# Reading an antibody interface on ATP synthase subunit delta

A glutamate flanked by two isoleucines, in a loop just past a helix, marks this site on ATP synthase subunit delta from a marine sediment metagenome. The binder is an antibody Fv.

Target sequence, possibly a single domain: MEKQKIIEDVFDKALEIILKLNVKEYHNFIKKLILDNIEIGDETIFIGSSDQRKISESFIEDINKELKSKGEKGVLKLSVSYLPIKGGVVIGYGKIRKNISLELLLKNVREESEMQISKDLFN

Starting binder: VH: DVQLQESGPGLVKPSQSLSLTCTVTGYSITNMKRLNWIRQFPGNELEWMGYITRFGRTVYNPSLKSRISITRDTSKNQFFLQLNPVTTEDTATYYCARLEIYDTDKGYWGQGTLVTVSA VL: DIKMTQSPSLMSASPGEKVTMTCSASSSIYAVYWYQQKPRSSPKPWIYLTSNLVSGVPARFSGSGSGTSYSLTISSMEAEDAATYYCQQNKDGLPTFGAGTKLEIK

Folding the sequences together gives this model.
């Protein structure tokens, strides 16, 4: 219980630290998430309302220009609807969505860390 | 250590279906963004046929769209080409290829397999 | 559908000669990719995004161009450079290839 609580507190603080990145650092982080996770270049990008002032249509269009410079489709769209996420993005095509939100990314890293700790305990 | 290997019949009769398998070793196809089929005709011209994405979306060459199907089996780490019906004009060496969006030197082509379409 | 035209279809060069081959697109594109293919082998990625050498490609190779006109240059021909070179464009995610330039050693 104490060990699990400490691990949870560390990841909660990591989320806070990531969300306090300056705009340029956050833009680079979000751009990398988008580029690593789109597949065709026609997807819709969803953000949380907390990123409304940081992530704009012009930011997405800069990514579209980069995709086009590599010969890709480069017609990503920023959704007018916000999702209940604290940071990161959700990438959509039709009804299918891929959740790349910060809270889900950190949850996955925490679960992988806890699995490794469990394996070490059973050695 | 990533390897792609084409397999399938080398001879197919006109009006039948061509089916090829690409077997991938050393990496999971669920982590590859795009898995392509490309063919090279006897005159050495190359034609991109299509790809399947990590999430199962397909994009096909418009000239083949009515005849082509690309699928995958993640449990076997394989993806497949079906072209139906074929004519003698489909005689070619067929390659499967791994390409990553924005990957600079991690593209890799299989060895290729010759398919002859002949009565 | 963007047609890629390579010129010349066949050329020869002596060791040490500068080699330039061209690739033209039927409409404006953003970048080209080059492949080297030797007999009985699959094409090998050679140059990406117009001007960047794939790891392991000799520094004597270079690529350039924009819009509809692109080229591959070998500053000093070597015997091992004899091969067929293909260009490829990828605009809108729909690749097309040129017919190739066969380069022979004299």
């Amino acid at each position: 219980m104490e060990k699990q609580k400490i691990i949870e507190d560390v990841f909660d603080k990591a989320l806070e630290i990531i969300l306090k990145l300056n705009v340029k650092e956050y833009h680079n982080f979000i751009k990398k998430l988008i580029l690593d996770n789109i597949e065709i270049g026609d997807e819709t990008i969803f953000i949380g309302s907390s990123d409304q002032r940081k992530i704009s249509e012009s930011f997405i269009e800069d990514i579209n220009k980069e995709l086009k410079s590599k010969g890709e489709k480069g017609v990503l769209k920023l959704s007018v609807s916000y999702l209940p996420i604290k940071g990161g993005v959700v990438i959509g095509y039709g009804k299918i969505r891929k959740n790349i939100s910060l809270e889900l990314l950190l949850k996955n890293v925490r679960e992988e860390s806890e699995m490794q700790i469990s394996k070490d305990l059973f050695n | 250590d990533v390897q792609l290997q084409e397999s399938g019949p080398g001879l197919v009769k006109p009006s039948q279906s061509l089916s090829l398998t690409c077997t991938v070793t050393g990496y999971s196809i669920t982590n590859m963004k795009r898995l392509n089929w490309i063919r090279q005709f006897p005159g050495n011209e190359l034609e991109w046929m299509g790809y399947i994405t990590r999430f199962g979306r397909t994009v096909y060459n418009p000239s083949l769209k009515s005849r082509i199907s690309i699928t995958r089996d993640t449990s076997k780490n394989q993806f497949f080409l079906q072209l139906n019906p074929v004519t003698t004009e489909d005689t070619a060496t067929y390659y499967c290829a791994r390409l990553e969006i924005y990957d600079t030197d991690k593209g890799y082509w299989g060895q290729g397999t010759l398919v002859t379409v002949s009565a | 559908d963007i047609k890629m035209t390579q010129s010349p279809s066949l050329m020869s060069a002596s060791p040490g000669e500068k080699v330039t081959m061209t690739c033209s697109a039927s409409s404006s594109i953003y970048a080209v990719y080059w492949y080297q293919q030797k007999p009985r082998s699959s094409p090998k990625p050679w140059i990406y995004l117009t001007s960047n050498l794939v790891s392991g490609v000799p520094a004597r190779f270079s690529g350039s161009g924009s819009g509809t006109s692109y080229s591959l240059t070998i500053s000093s021909m070597e015997a091992e450079d004899a091969a067929t070179y293909y260009c490829q464009q990828n605009k809108d995610g729909l690749p097309t290839f040129g017919a190739g330039t066969k380069l022979e050693i004299k």

That glutamate is Glu39; a second stretch of the site runs from Leu67 to Lys73. Binder residues are marked heavy or light and numbered sequentially along each chain; unmarked residues are the target's. Every structure and effect here is computed, not measured. The starting design is the initial running best.

## Mutant 1

Q: Heavy Arg34 (CDR-H1) bonds to the Glu39 backbone and salt-bridges Glu72; heavy Tyr102 (CDR-H3) rests against Lys70. Mutating heavy arginine 34 to serine and heavy tyrosine 102 to aspartate would impair predicted recognition. True?

A: True, severely. No reliable pose emerges. Serine is probably too short to link both stretches, though aspartate may share the blame.

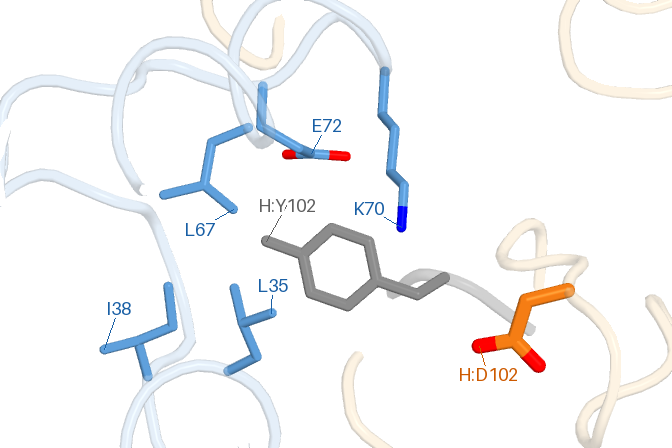
Heavy tyrosine 102 to aspartate, overlaid on the earlier pose near Lys70 and Glu72, with the old side chain gray, the new orange and target residues blue. Here and below, any dashes link polar atoms that lie close in one sampled model; the text goes by what most predictions agree on, which may be fewer bonds.

## Mutant 2

Q: At those same contacts, do heavy arginine 34 to aspartate and heavy tyrosine 102 to phenylalanine tighten or loosen the modelled complex?

A: They loosen it greatly, leaving the pose uncertain. Phenylalanine keeps the ring, so suspicion falls on aspartate facing acidic Glu72.

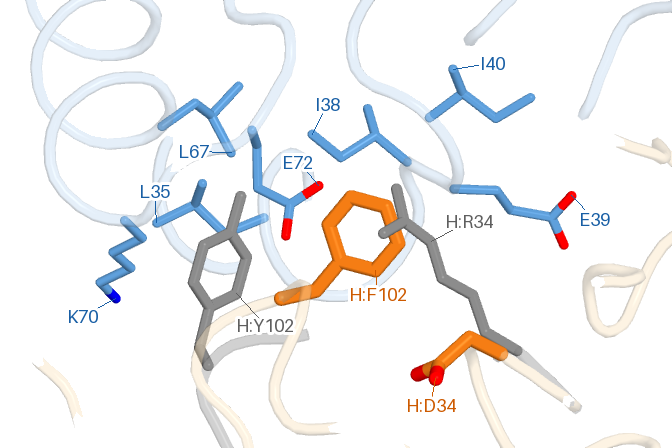
Heavy arginine 34 to aspartate and tyrosine 102 to phenylalanine, overlaid on the earlier pose near Glu39, Lys70 and Glu72.

## Mutant 3

Q: Heavy Arg54 (CDR-H2) salt-bridges Glu39 but lies near positive Lys98. Explain what heavy arginine 54 to isoleucine does to predicted binding, alongside heavy tyrosine 102 to tryptophan at Lys70.

A: Binding is about unchanged, so the running best stays. Heavy Ile54 bonds to Glu39 through its backbone; heavy Trp102 grazes Lys70 and Glu72. Relieved repulsion may offset the lost salt bridge.

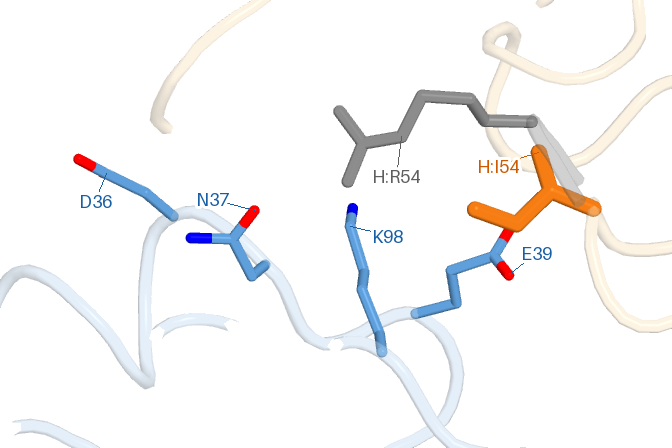
Heavy arginine 54 to isoleucine, near Glu39 and Lys98.

## Mutant 4

Q: Light Gly93 (CDR-L3) shares a backbone hydrogen bond with Gly71, and heavy Arg34 links Glu39 and Glu72. True or false: heavy arginine 34 to glycine with light glycine 93 to asparagine changes predicted binding very little.

A: False; it deteriorates, with no dependable pose. The arginine's bridge is gone, and asparagine may crowd the close backbone approach.

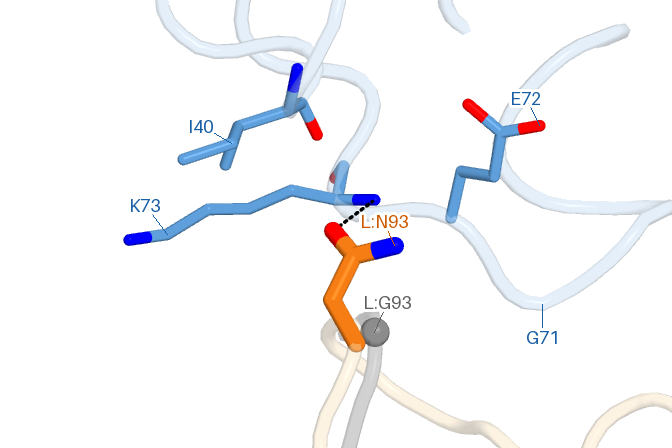
Light glycine 93 to asparagine, near Gly71 and Glu72.

## Mutant 5

Q: Heavy Tyr51 (CDR-H2) brushes Ile40; light Tyr30 (CDR-L1) lies against Lys68 and Ser69. Do heavy tyrosine 51 to aspartate and light tyrosine 30 to glutamate cost any predicted binding?

A: Yes, a great deal, and the pose is unresolved. Acids may suit this glutamate-rich site poorly, or heavy Tyr51 may support the binder's fold.

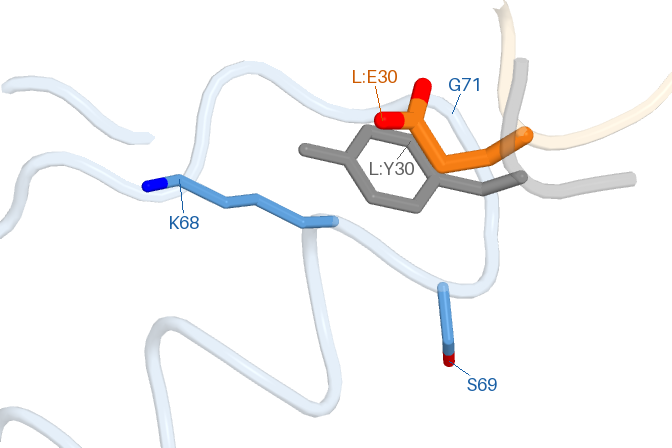
Light tyrosine 30 to glutamate, near Lys68 and Ser69.

## Mutant 6

Q: Heavy Arg34 holds Glu39 and Glu72, heavy Tyr102 meets Lys70, and light Asp92 (CDR-L3) pairs backbones with Gly71. I need predicted binding at least matching the running best. Do heavy arginine 34 to lysine, heavy tyrosine 102 to glutamine and light aspartate 92 to phenylalanine clear that bar?

A: No, they fall short. All three new residues merely skim the target. Light Tyr30 gains contact with Gly71, but both backbone bonds to Gly71 vanish. Positive charge alone apparently cannot reproduce arginine's bridging.

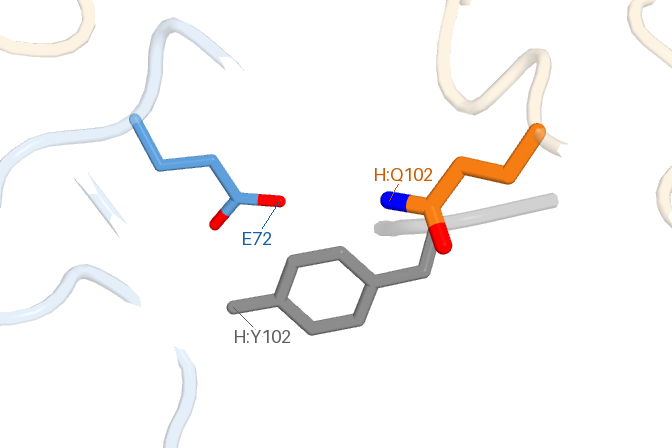
Heavy tyrosine 102 to glutamine near Glu72, with the old binder overlaid on the new pose.

## Mutant 7

Q: Light Ala31 (CDR-L1) grazes Ser69; light Asn90 (CDR-L3) hydrogen-bonds to Glu72. Light alanine 31 to valine with light asparagine 90 to threonine would impair predicted recognition. True?

A: Not true; recognition improves, making this the running best. Light Val31 nestles against Lys70, while light Thr90 brushes Lys70 through Glu72. Covering lysine's hydrocarbon stem may outweigh losing the Glu72 bond and light Tyr33's bond to the Lys70 backbone.

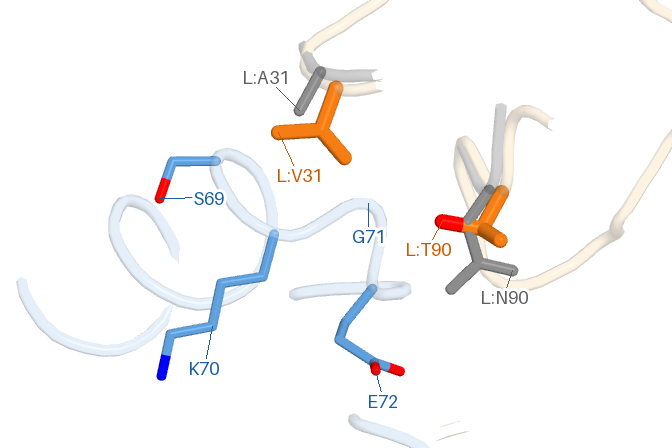
Light alanine 31 to valine and asparagine 90 to threonine, beside Ser69 through Glu72.

## Mutant 8

Q: Heavy Arg34 links Glu39 and Glu72, light Tyr30 covers Lys68 and Ser69, and light Thr90 skims Lys70 through Glu72. Do heavy arginine 34 to methionine, light tyrosine 30 to histidine and light threonine 90 to isoleucine tighten or loosen the modelled complex?

A: They loosen it sharply, giving no trustworthy pose. Methionine has length but cannot form a salt bridge, one plausible cause among three.

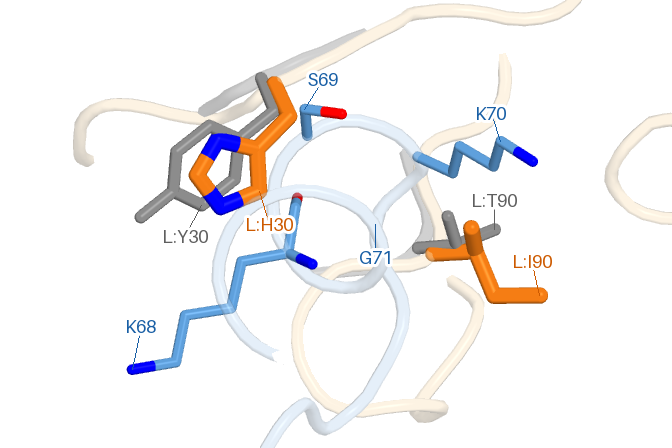
Light tyrosine 30 to histidine and threonine 90 to isoleucine, overlaid on the earlier pose beside Lys68 through Gly71.

## Mutant 9

Q: Heavy Lys33 (CDR-H1) bonds to the Leu35 backbone; light Lys91 (CDR-L3) brushes Gly71. Explain what heavy lysine 33 to arginine with light lysine 91 to asparagine does to predicted binding.

A: It stays about level, and neither mutation is kept. Heavy Arg33 trades the bond for contact with Glu39, perhaps an even exchange; light Asn91 still brushes Gly71.

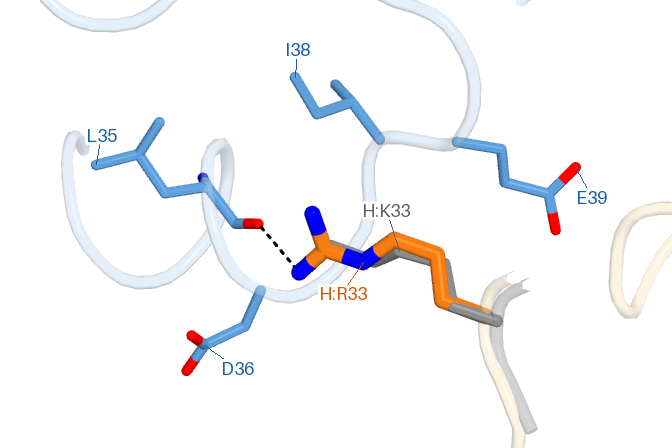
Heavy lysine 33 to arginine, near Leu35 and Glu39.

## Mutant 10

Q: Light Lys91 grazes Gly71, whose backbone bonds to light Asp92. True or false: light lysine 91 to glycine with light aspartate 92 to phenylalanine changes predicted binding very little.

A: False; it deteriorates badly. Light Gly91 still grazes Gly71, but light Phe92 finds no lasting contact. Light Tyr33 regains its Lys70 bond, yet both Gly71 backbone bonds disappear, as in mutant 6, suggesting that phenylalanine displaces this loop.

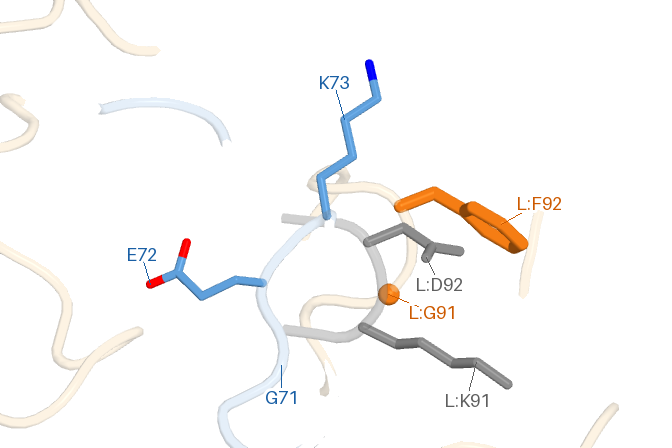
Light lysine 91 to glycine and aspartate 92 to phenylalanine, beside Gly71 through Lys73.

## Mutant 11

Q: Heavy Phe55 (CDR-H2) bonds through its backbone to Glu39 and lies against Glu39 and Lys98. Heavy Tyr102 now meets Lys70 and Glu72; light Tyr30 covers Lys68 and Ser69. Do heavy phenylalanine 55 to isoleucine, heavy tyrosine 102 to phenylalanine and light tyrosine 30 to lysine cost any predicted binding?

A: No, binding gains, and this becomes the running best. Heavy Ile55 contacts Glu39 and Ile96, heavy Phe102 skims Leu67 and Lys70, and light Lys30 keeps Ser69. Heavy Arg54 settles against Glu39 and light Thr90 against Gly71, although heavy positions 53 and 55 lose their Glu39 bonds. Better overall seating may explain the gain.

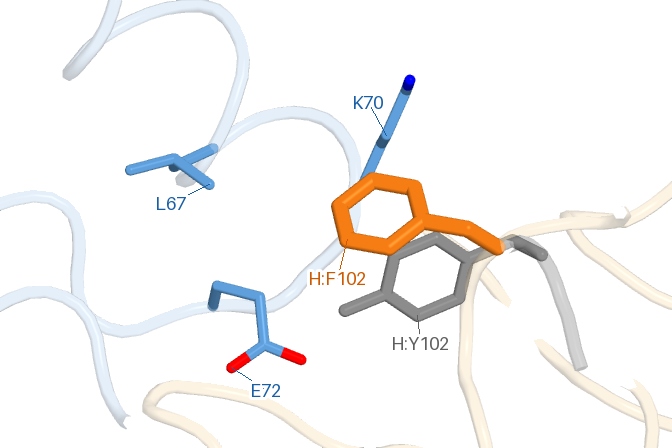
Heavy tyrosine 102 to phenylalanine, near Leu67, Lys70 and Glu72.

## Mutant 12

Q: Heavy Lys33 bonds to Leu35, and heavy Thr53 (CDR-H2) touches Glu39 and Ile40. Heavy Arg54 now bonds to the Asp36 and Ile38 backbones besides holding Glu39. Do heavy lysine 33 to proline, threonine 53 to alanine and arginine 54 to tyrosine at least match the running best's predicted binding?

A: No, they fall far short. Heavy Pro33 loses steady contact, and heavy Ala53 keeps only Glu39. Heavy Tyr54 touches Lys98 and retains a backbone bond to Glu39, without the salt bridge. Losing the bonds to Leu35, Asp36 and Ile38 together probably hurts.

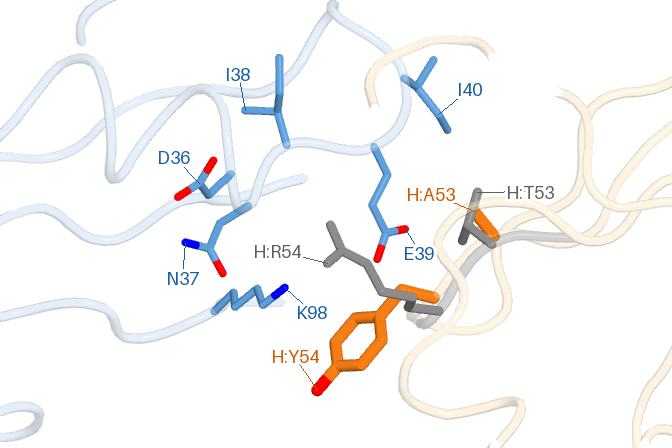
Heavy threonine 53 to alanine and arginine 54 to tyrosine, near Asp36 through Ile40 and Lys98.

## Mutant 13

Q: Heavy Thr53 sits against Glu39 and Ile40, and light Leu49 (CDR-L2) against Lys70. Heavy threonine 53 to arginine with light leucine 49 to aspartate would impair predicted recognition. True?

A: True, drastically, with no settled pose. Both charges look complementary, but arginine may not fit, and aspartate removes nonpolar cover from Lys70.

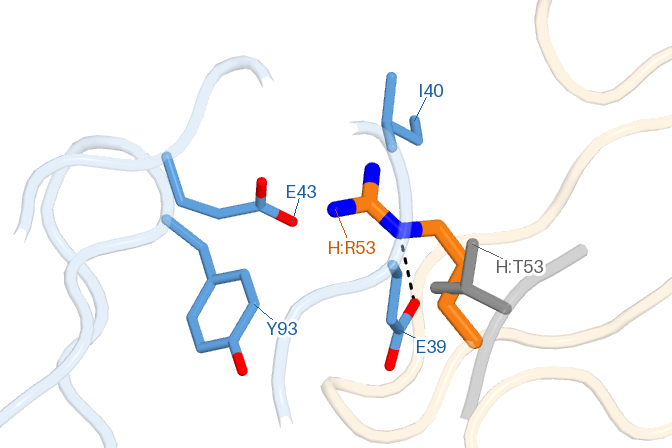
Heavy threonine 53 to arginine, near Glu39, Ile40 and Glu43.

## Mutant 14

Q: Heavy Phe102 skims Leu67 and Lys70, light Val31 meets Lys70, and light Asp92 bonds to Gly71. Do heavy phenylalanine 102 to tyrosine, light valine 31 to tryptophan and light aspartate 92 to histidine tighten or loosen the modelled complex?

A: They loosen it greatly. Heavy Tyr102 contacts Lys70 and Glu72, light Trp31 bonds to the Lys70 backbone, and light His92 keeps its bond while touching Lys73. However, light Leu49 and Thr90 lose their contacts, and heavy Arg57 nears like-charged Lys73. Tryptophan's bulk may shift the fit.

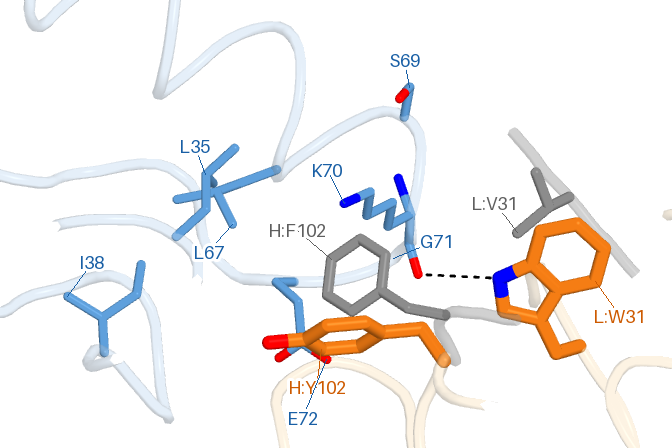
Heavy phenylalanine 102 to tyrosine and light valine 31 to tryptophan, near Leu67, Lys70 and Glu72.

## Mutant 15

Q: Heavy Arg54 holds Asp36, Ile38 and Glu39. Heavy Arg57 (CDR-H2) covers Ile40 and Tyr93 and salt-bridges Asp42 and Glu43; light Leu49 meets Lys70. Explain what heavy arginine 54 to lysine, heavy arginine 57 to lysine and light leucine 49 to isoleucine do to predicted binding.

A: They impair it. Heavy Lys54 keeps only its backbone bond to Glu39, still near Lys98; heavy Lys57 keeps only Ile40; light Ile49 disengages. New Glu39 bonds from heavy Thr53 and Ile55 apparently cannot replace the lost salt bridges and packing.

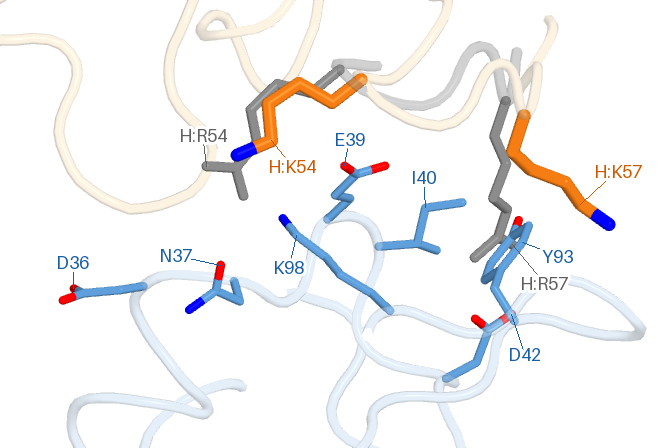
Heavy arginines 54 and 57 to lysine, near Glu39, Ile40, Asp42 and Lys98.

## Mutant 16

Q: Heavy Arg54 holds Asp36, Ile38 and Glu39; light Lys30 touches Ser69. True or false: heavy arginine 54 to histidine with light lysine 30 to arginine changes predicted binding very little.

A: False; it deteriorates. Heavy His54 hydrogen-bonds to Glu39 and touches Lys98, light Arg30 adds Lys68, and heavy Lys33, Thr53 and Ile55 gain bonds. Arginine's lost salt bridge and bonds to Asp36 and Ile38 may matter more.

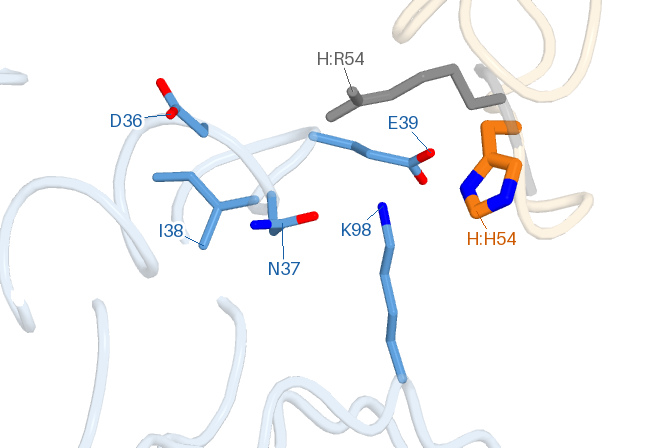
Heavy arginine 54 to histidine, near Asp36, Glu39 and Lys98.

## Mutant 17

Q: Heavy Lys33 bonds to the Leu35 backbone; heavy Glu100 (CDR-H3) has no lasting target contact. Do heavy lysine 33 to arginine and heavy glutamate 100 to proline cost any predicted binding?

A: No, binding gains, and both are kept. Heavy Arg33 bonds to the backbones of Leu35, Asp36 and Ile38, while heavy Pro100 stays clear of the target. Since this arginine brought no gain in mutant 9, proline may help by shaping the loop or removing negative charge, or the intervening mutations may matter.

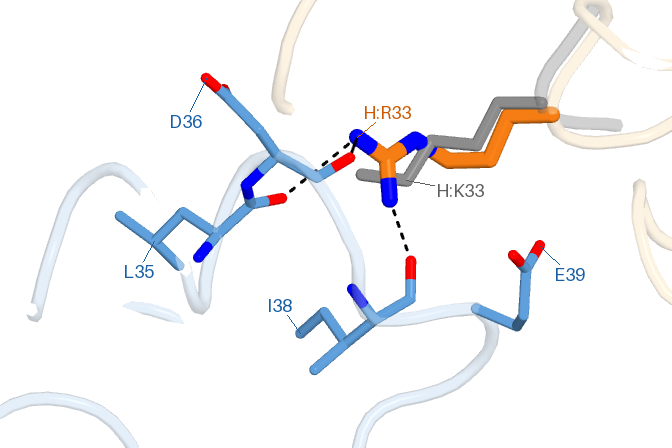
Heavy lysine 33 to arginine, near Leu35, Asp36 and Ile38.

## What this target wants

Mutant 17 is the overall best, with a confidently modelled interface and far better predicted binding than the start.

Final binder: VH: DVQLQESGPGLVKPSQSLSLTCTVTGYSITNMRRLNWIRQFPGNELEWMGYITRIGRTVYNPSLKSRISITRDTSKNQFFLQLNPVTTEDTATYYCARLPIFDTDKGYWGQGTLVTVSA VL: DIKMTQSPSLMSASPGEKVTMTCSASSSIKVVYWYQQKPRSSPKPWIYLTSNLVSGVPARFSGSGSGTSYSLTISSMEAEDAATYYCQQTKDGLPTFGAGTKLEIK

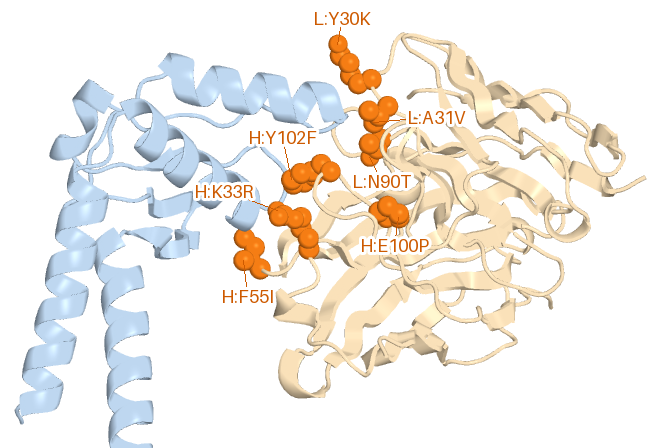
The final complex, target pale blue and binder pale orange, with side chains differing from the start as orange spheres.

Mutations always came in groups, so individual credit is inferred. The predictions favor arginines facing the acidic side chains and backbone from Leu35 to Glu43. Heavy Arg34, linking Glu39 and Glu72, is the clearest case: every mutant replacing it fares worse. Arginine also suits heavy 33, 54 and 57, although isoleucine at heavy 54 is tolerated in the starting design.

They favor compact side chains against Glu39 and Ile40 (heavy Thr53, Ile55 and Val59) and nonpolar cover around Lys70 (heavy Phe102, light Val31 and Leu49). Light Asp92 and Gly93 supply backbone pairing with Gly71, with light Thr90 alongside.

They disfavor added acids, even beside target lysines, along with lysine in place of the arginines and extra bulk at heavy 53 or light 31, 92 and 93.